A phenylalanine at the very end of the chain is the most distinctive residue of this site on a bacterial HMA domain-containing protein. Beside it lie a short strand and a helix with both charged and nonpolar side chains.

Target: MIHQNTIYTAGIETEEQVSQLTERISNMIGVHQVNINIIDGQVTVSYETPANLNSIEKEIYDEGYKIVF

Starting antibody Fv: VH: QVQLKQSGAELVRPGASVKLSCKASGYTFTDYFINWLKKRPGQGLEWIARILPDDGVVYYNENFKDKATLTAEKSSSNVYMQLSSLTSEDSAVYFCARSNQDIENPLRALMDVWGTGTTVTVSS VL: DIVMTQSQKFMSTSGGDRVSITCKTSQNIGNPLAWFQQKPGQSPKLLIYSASTRHTGVSDRFTGSGSGTEFIFTISYAQSEDLADYFCHQTKEFAFTFGAGTKLELK

The two are predicted to dock like this:
């Protein structure tokens, strides 16, 4: 089952940050698509098991960005 | 009925460690976060950390990252919090509380079901 | 961290009156603000979330309002069972934080 979600974030400000974060999320097993909109901080992901939303969000958090709830 | 049952009161010495438990029942254990919180008299609640039992991933409050360690045991529907290097500042009531992980739910991250608390007393 | 300030530590009621409790935040959080009730020896109970939405089963005597940095919790007709500690809570971002509480007492 492929899931798609949008994660709201803050603190992503440069294209280099977008590129690095995209690479890290895309390398997670089960992640298919990653799109990061630098203007509004929206991270759209498509994924399936073994990936899950919580672990993808944690990757963003561990890179130093905020998750906005 | 959804319930979080916490372990009993602890009387411990400075420098020791303690492991508190929170047993979940009445819902799918792996679908919800379990949060831990600290309450001291005259102070607001402090959020310590949150674990998703499904993946074992933990978010820690920076102020507690060297104090608290969370683990989950899926087979028993238990979450544990170990507190290390205890001092009098750690004397408190500790709550566990579940929260929703559904990104589209307006109750996301809100603690809707709480345990009854575990009192930890660190005596000199 | 987002600091949650409840400037009133205590509030008094004679019963049947309107009680309002204020929570101010150190930065604009929008509306992911909740209000909890806690009675002595009990766990916190969620009353209001998203600043103004009542949780299921919560009396319509309890209302929440405000946005951004200032939020108000109101009991429209205070009753003896409402004697409790009330605190605000933000979930906009980690680390989640709480107000220190306002204790509603009998006058």
């Amino acid at each position: 089952m492929i899931h798609q979600n949008t994660i709201y974030t803050a603190g992503i400000e440069t294209e280099e940050q977008v590129s690095q974060l995209t690479e890290r999320i895309s390398n997670m097993i089960g992640v298919h698509q990653v799109n990061i909109n630098i203007i509004d901080g929206q991270v759209t992901v498509s994924y399936e098991t073994p990936a899950n939303l919580n672990s993808i969000e944690k990757e963003i958090y561990d890179e130093g960005y905020k998750i906005v709830f | 009925q959804v319930q979080l049952k916490q372990s009993g009161a602890e009387l411990v010495r400075p420098g020791a460690s303690v492991k508190l438990s929170c047993k979940a029942s009445g819902y799918t254990f792996t679908d919800y976060f379990i949060n831990w919180l600290k309450k001291r008299p005259g102070q607001g609640l402090e959020w310590i950390a949150r674990i998703l039992p499904d993946d074992g991933v933990v978010y820690y409050n920076e102020n507690f990252k060297d104090k608290a360690t969370l683990t989950a045991e899926k087979s028993s529907s238990n979450v544990y919090m170990q507190l290390s290097s205890l001092t009098s500042e750690d004397s408190a009531v500790y709550f566990c509380a579940r929260s929703n992980q559904d990104i589209e739910n307006p109750l996301r991250a809100l603690m809707d079901v709480w345990g009854t608390g575990t009192t930890v007393t660190v005596s000199s | 961290d987002i600091v949650m300030t409840q400037s009133q530590k205590f509030m008094s009621t004679s019963g049947g009156d309107r009680v309002s409790i204020t929570c101010k935040t150190s930065q604009n959080i929008g509306n992911p603000l909740a209000w909890f009730q806690q009675k002595p020896g009990q766990s916190p109970k969620l009353l209001i979330y998203s600043a103004s939405t009542r949780h299921t089963g919560v009396s319509d005597r309890f209302t929440g309002s405000g946005s951004g940095t200032e939020f108000i919790f109101t009991i429209s007709y205070a009753q003896s069972e409402d004697l409790a500690d009330y605190f605000c809570h933000q979930t906009k971002e980690f680390a989640f934080t709480f107000g220190a509480g306002t204790k509603l007492e009998l006058k």

All structures and outcomes here are computed predictions of the interface, not measurements. H: and L: mark the antibody's heavy and light chains, each numbered sequentially, and unprefixed residues belong to the target.

At the start, CDR-L3 and CDR-H3 surround that phenylalanine, F69, while CDR-H2 lies along the helix at N54, K58 and Y61. Each mutant is compared with the parent sequence, the best design so far.

What happens with H:Y59K and L:T91D? The mutant scores far below the parent sequence, and its position on the target is uncertain. H:Y59 rests against K58 and Y61 and hydrogen-bonds to the K58 backbone, while L:T91 only grazes F69. A lysine beside K58 or a carboxylate near the F69 ring could each be costly.

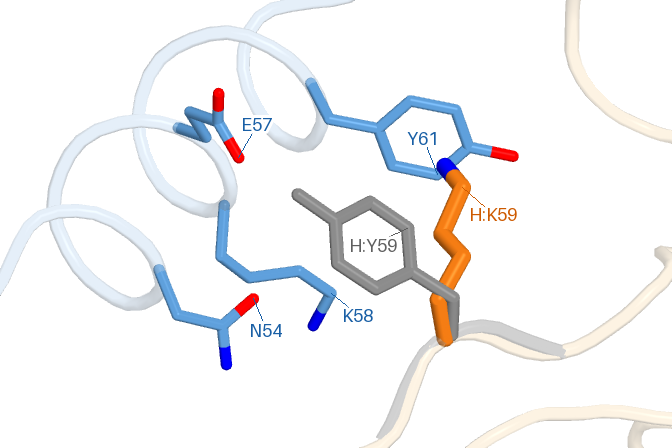
H:Y59K, laid onto the parent's pose near E57, K58 and Y61, with the old side chain gray, the new one orange and target residues blue. Throughout, dashed lines are the polar contacts of just the one model drawn; the text follows the consensus of the predictions, so the two can differ.

How do H:L52F and H:Y59L fare? They score far below the parent sequence. H:F52 still meets N54, and H:L59 still meets K58 and Y61, but the tyrosine's hydrogen bond is gone, as is the one from H:D55 to N54. New bonds from H:R50 and the H:V57 backbone apparently do not compensate.

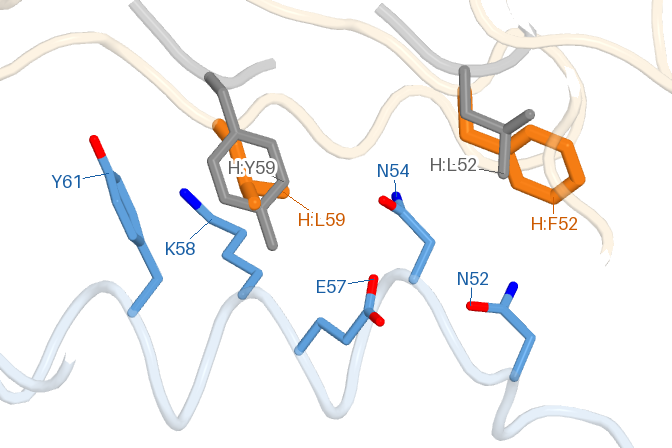
H:L52F and H:Y59L with N54, K58 and Y61.

What about H:A109T with L:K92R? The pair is computed to be favorable and enters the parent sequence. Position H:109 still touches F69, and L:R92 keeps the lysine's contact with V68 and its backbone hydrogen bond to F69. Elsewhere, H:R50 gains a hydrogen bond to N54 and H:R108 leaves F69. Threonine may fill the space by the ring better than alanine, though neither mutation can be credited alone.

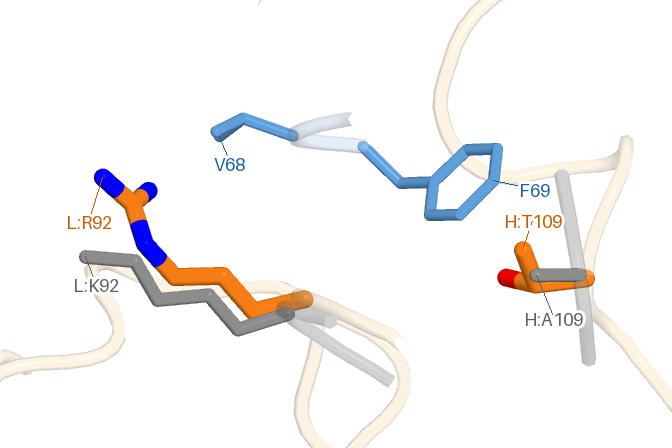
H:A109T and L:K92R with V68 and F69.

What does H:I103M do? It scores above the parent sequence and is carried forward. The isoleucine lay against L53, whereas the methionine has no lasting target contact. Instead, H:R108 now reaches L53 and H:N105 reaches F69, so the benefit probably comes from how the rest of CDR-H3 settles.

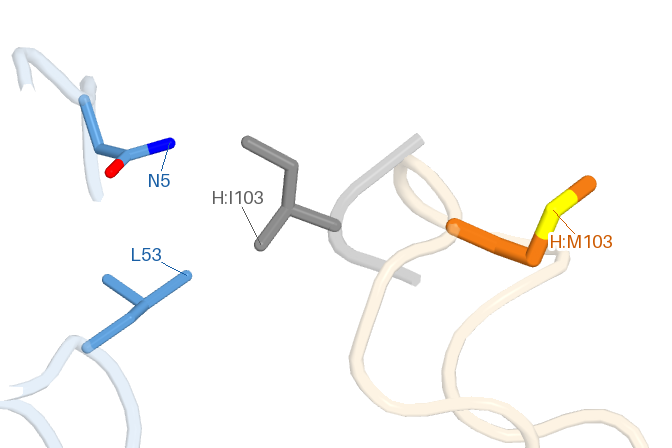
H:I103M with N5 and L53.

And H:D55N together with H:R108K? This mutant scores far below the parent sequence, with no reliable placement. In the parent, H:D55 hydrogen-bonds to N52 and N54, and H:R108 lies against L53 and forms a salt bridge with E57. Both swaps look mild, but asparagine lacks aspartate's charge and lysine lacks arginine's broad, flat tip.

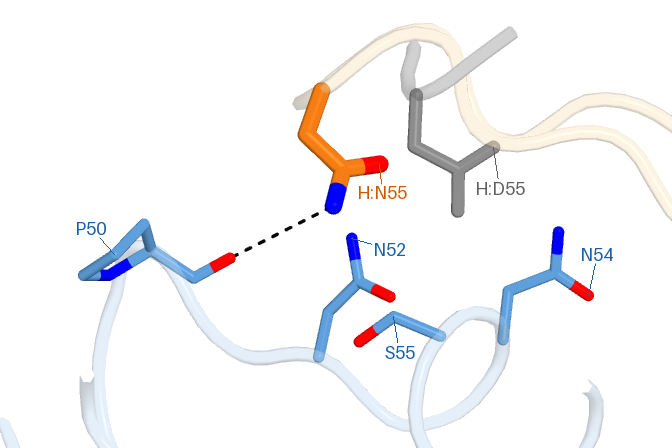
H:D55N with N52, N54 and S55.

How does the combination of H:R108Q and H:T109Y compare? It is computed to be unfavorable. H:Y109 still touches F69, but the neutral glutamine gives up both the E57 salt bridge and L53. H:M103 takes over at L53 and H:N105 leaves F69, suggesting that the loop rearranges.

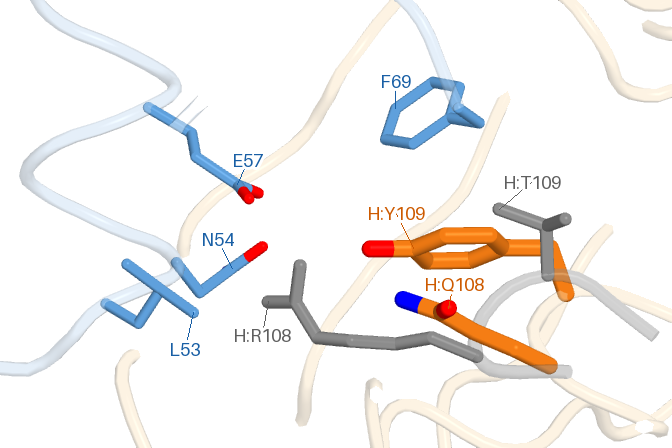
H:R108Q and H:T109Y with L53, E57 and F69.

What if H:R108Q is paired with H:Y59L? The result scores far below the parent sequence. H:Q108 trades L53 and E57 for F69, and H:L59 keeps its packing without the hydrogen bond to K58. H:D55 again lets go of N54, although H:R50 picks up E57. The steeper drop than in the previous mutant suggests that losing the tyrosine adds to the cost.

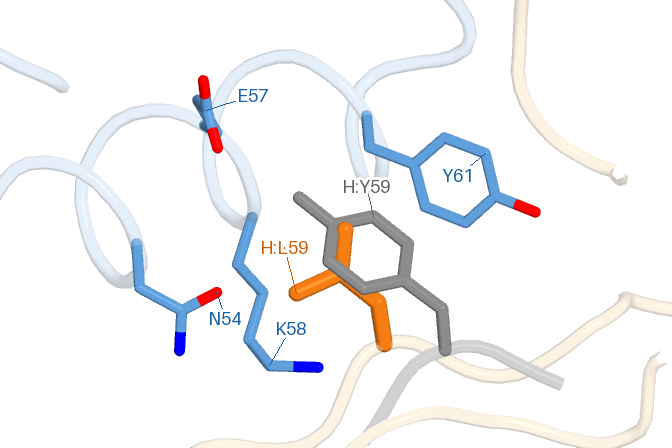
H:Y59L with N54, K58 and Y61.

What is the effect of L:F94I? This single mutation is computed to be strongly unfavorable. Isoleucine touches Y61 and F69 just as phenylalanine does, but H:R50 loses N54 and H:R108 loses L53. A flat ring probably fits these two aromatics better than a branched side chain, and may steady the wider interface.

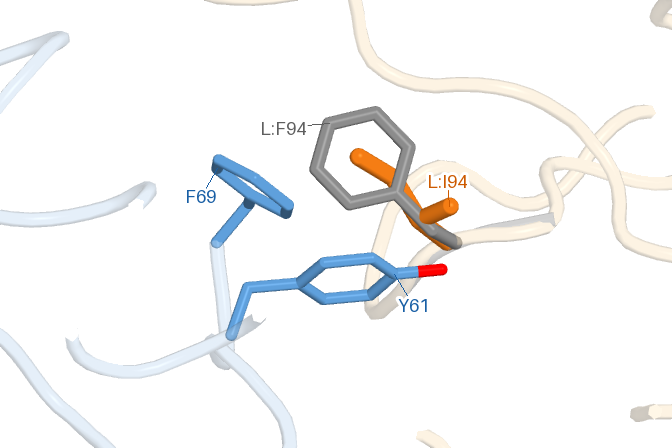
L:F94I with Y61 and F69.

Where does H:R108S land? It scores below the parent sequence. The short serine makes no consistent contact in place of those with L53 and E57, while H:M103 moves onto L53 and H:N105 leaves F69. With only one residue changed, this supports a role for arginine's reach and charge.

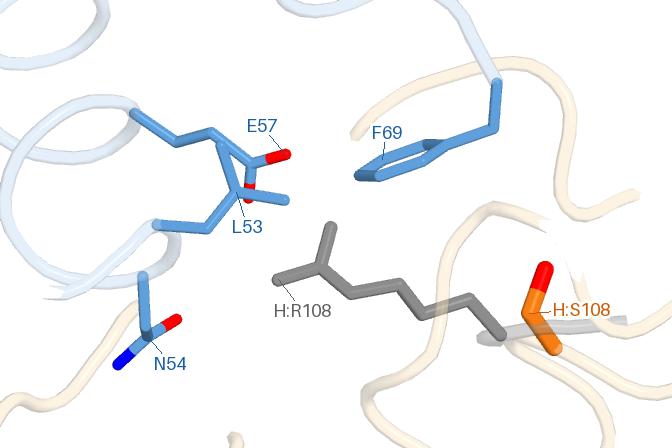
H:R108S with L53, E57 and F69.

What comes of H:Y59R and H:N105T? Together they score far below the parent sequence, and the model cannot place the antibody with confidence. The mutations replace the ring lying against K58 and Y61 and the asparagine touching F69. Positive charge near K58 may again be a problem, but the two effects cannot be separated.

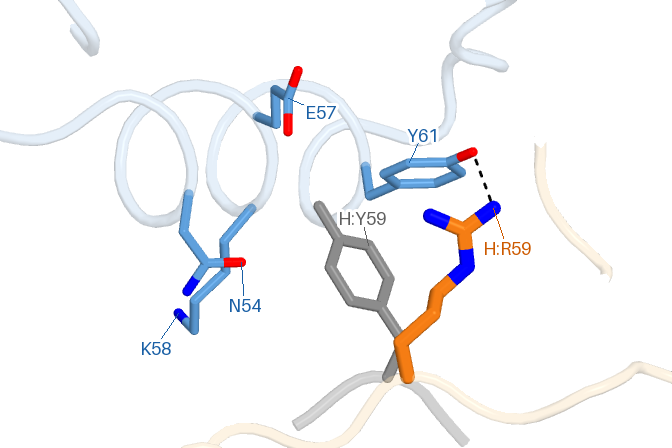
H:Y59R with E57, K58 and Y61.

How does H:V57G turn out? It is computed to be highly unfavorable. Valine's contact with K58 gives way to a glycine backbone hydrogen bond with N54, and the antibody shifts. Some new contacts form, but the H:V58 backbone bond to K58 and the H:D55 bond to N54 break. The valine side chain seems to keep CDR-H2 in register with the helix.

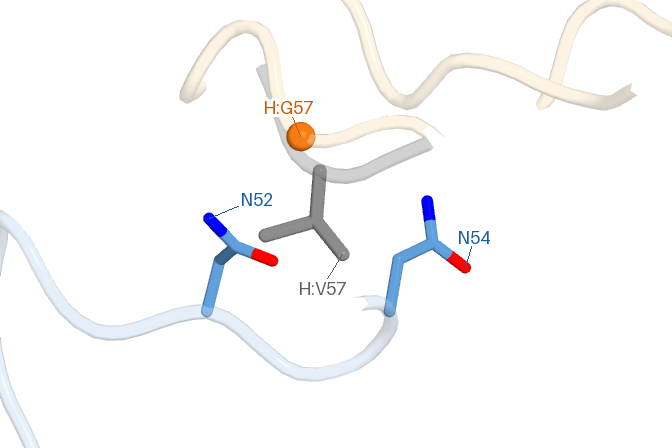
H:V57G with N52 and N54, the old binder laid onto the new pose.

What follows from H:F33W with H:V57I? The mutant scores below the parent sequence. H:W33 only brushes N54, where phenylalanine sat firmly, while H:I57 extends its contact from K58 to N54 and S55. New polar contacts appear, but H:D55 loses both asparagines and H:R50 trades N54 for E57. The added bulk may crowd this hydrogen-bond network.

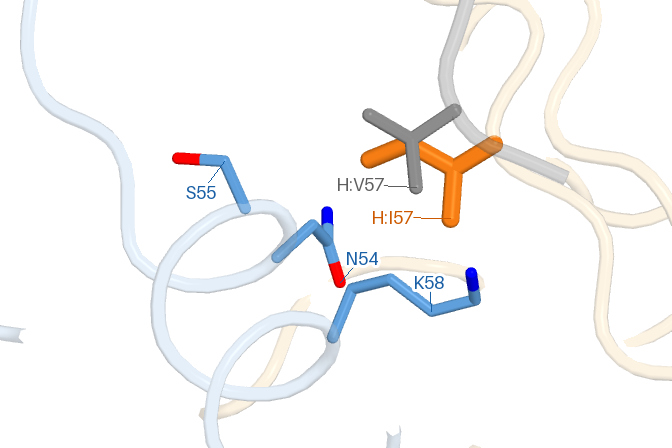
H:V57I with N54, S55 and K58.

How about L:T91V and L:F96Q? They score far below the parent sequence, leaving the binding position unresolved. L:T91 is marginal to F69, whereas L:F96 lies directly against it. Swapping that ring for a polar amide is the likelier cause, though this pair does not isolate it.

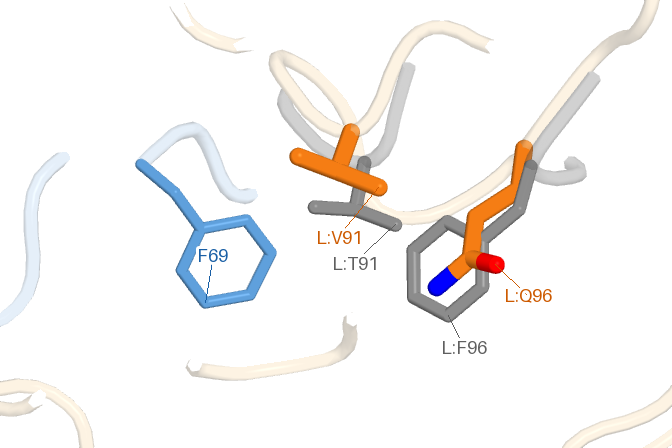
L:T91V and L:F96Q with F69.

What do H:N105D and L:F96L bring? The combination is computed to be very unfavorable and yields no dependable pose. Both original residues touch F69. Leucine offers it no aromatic partner, and aspartate may be repelled by the carboxylate that ends the target chain there.

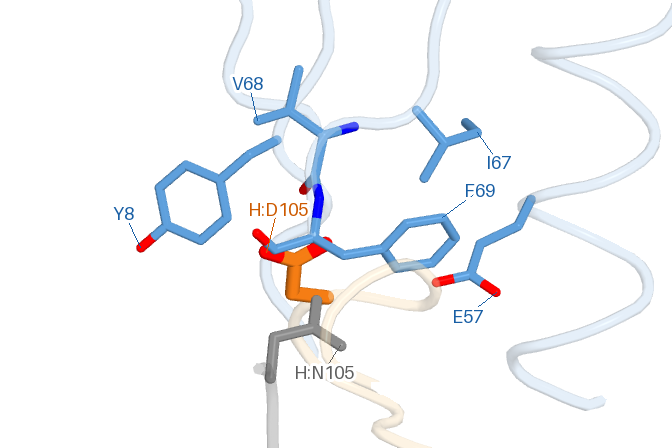
H:N105D, laid onto the parent's pose near I67, V68 and F69.

How does H:T109V perform? It scores below the parent sequence. Valine has nearly the shape of threonine and still touches F69, but H:N105 leaves the ring, H:R108 moves from L53 to F69, and H:M103 takes up L53. The threonine hydroxyl may help hold the loop in the parent's arrangement.

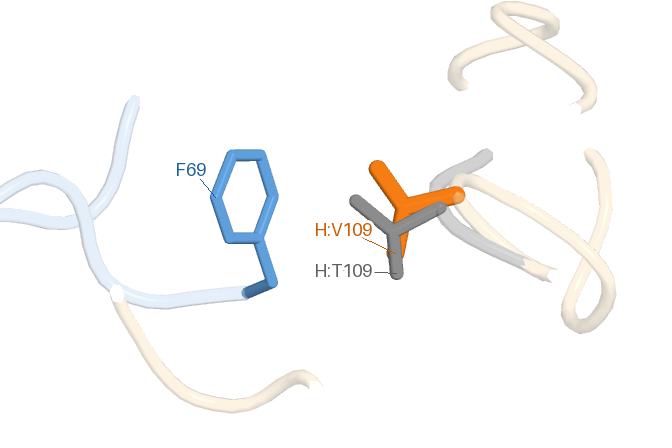
H:T109V with F69.

What changes with L:T91N? The mutation is computed to be unfavorable. Old and new residues both merely skim F69, so direct contact does not explain the result. CDR-H3 contacts change just as they do with H:T109V, pointing to an indirect effect on the neighboring loop.

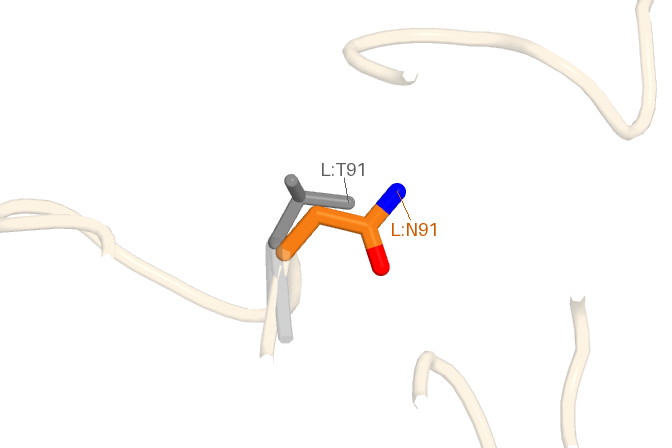
L:T91N, with no target residue close enough to be drawn.

What is the outcome of L:P32L plus L:F94D? This mutant scores far below the parent sequence, and no trustworthy pose emerges. L:P32 has only slight contact with F69, though proline may stiffen CDR-L1. L:F94D puts a charge where a ring met Y61 and F69, plausibly a poor match given that even isoleucine is disfavored there.

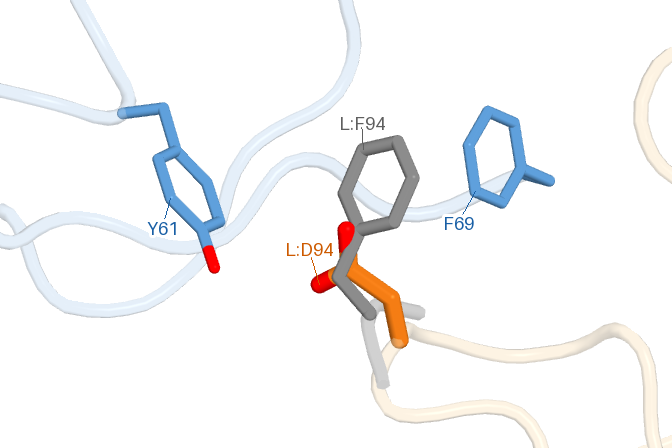
L:F94D with Y61 and F69.

And what of H:V57T with H:T109S? The pair is computed to be strongly unfavorable. H:T57 keeps the contact with K58, but the smaller H:S109 scarcely reaches F69, and H:D55 loses its hydrogen bond to N54. Each mutation removes a methyl group that may contribute to a close fit.

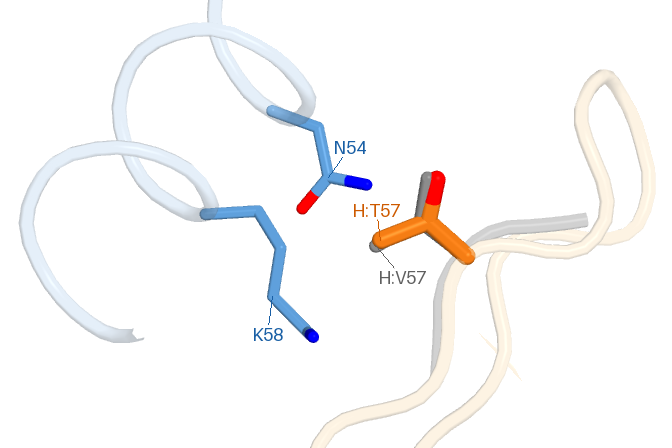
H:V57T with N54 and K58.

The best design overall carries H:I103M, H:A109T and L:K92R. It scores far above the starting antibody, and its interface is predicted with confidence.

Final design: VH: QVQLKQSGAELVRPGASVKLSCKASGYTFTDYFINWLKKRPGQGLEWIARILPDDGVVYYNENFKDKATLTAEKSSSNVYMQLSSLTSEDSAVYFCARSNQDMENPLRTLMDVWGTGTTVTVSS VL: DIVMTQSQKFMSTSGGDRVSITCKTSQNIGNPLAWFQQKPGQSPKLLIYSASTRHTGVSDRFTGSGSGTEFIFTISYAQSEDLADYFCHQTREFAFTFGAGTKLELK

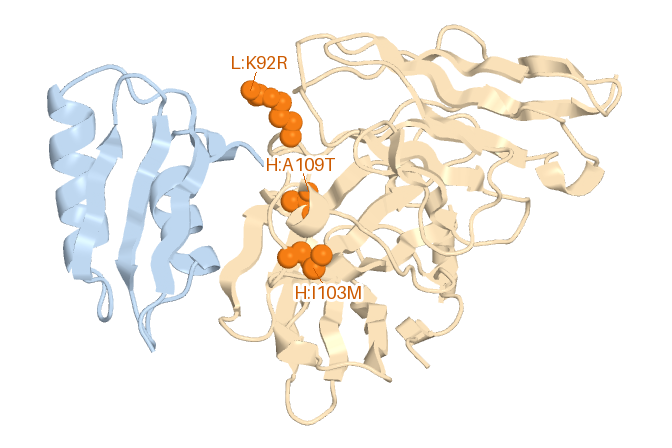
The final complex, with the target pale blue, the binder pale orange and the side chains that differ from the start as orange spheres.

For this target, the predictions favor enclosing F69 with the rings of L:F94 and L:F96, joined by H:N105 and H:T109. The evidence for a ring is clearest at L:94, which also meets Y61. Along the strand, the preferred design has L:R92 against V68 with a backbone bond to F69, and the acidic L:E93 paired with K66.

On the helix, the predictions favor a tyrosine at H:59 for packing and hydrogen bonding at K58, a compact nonpolar valine at H:57, and an arginine at H:108 spanning L53 and E57. H:D55 bonds to N52 and N54, with H:R50 also bonding to N54, and methionine at H:103 appears to help by leaving L53 to H:R108.

The models suggest avoiding loss of the aromatic rings, acidic residues around F69, a neutral side chain at H:108, and changes that pull H:D55 away from N54. Extra contacts elsewhere do not make up for those losses in these predictions.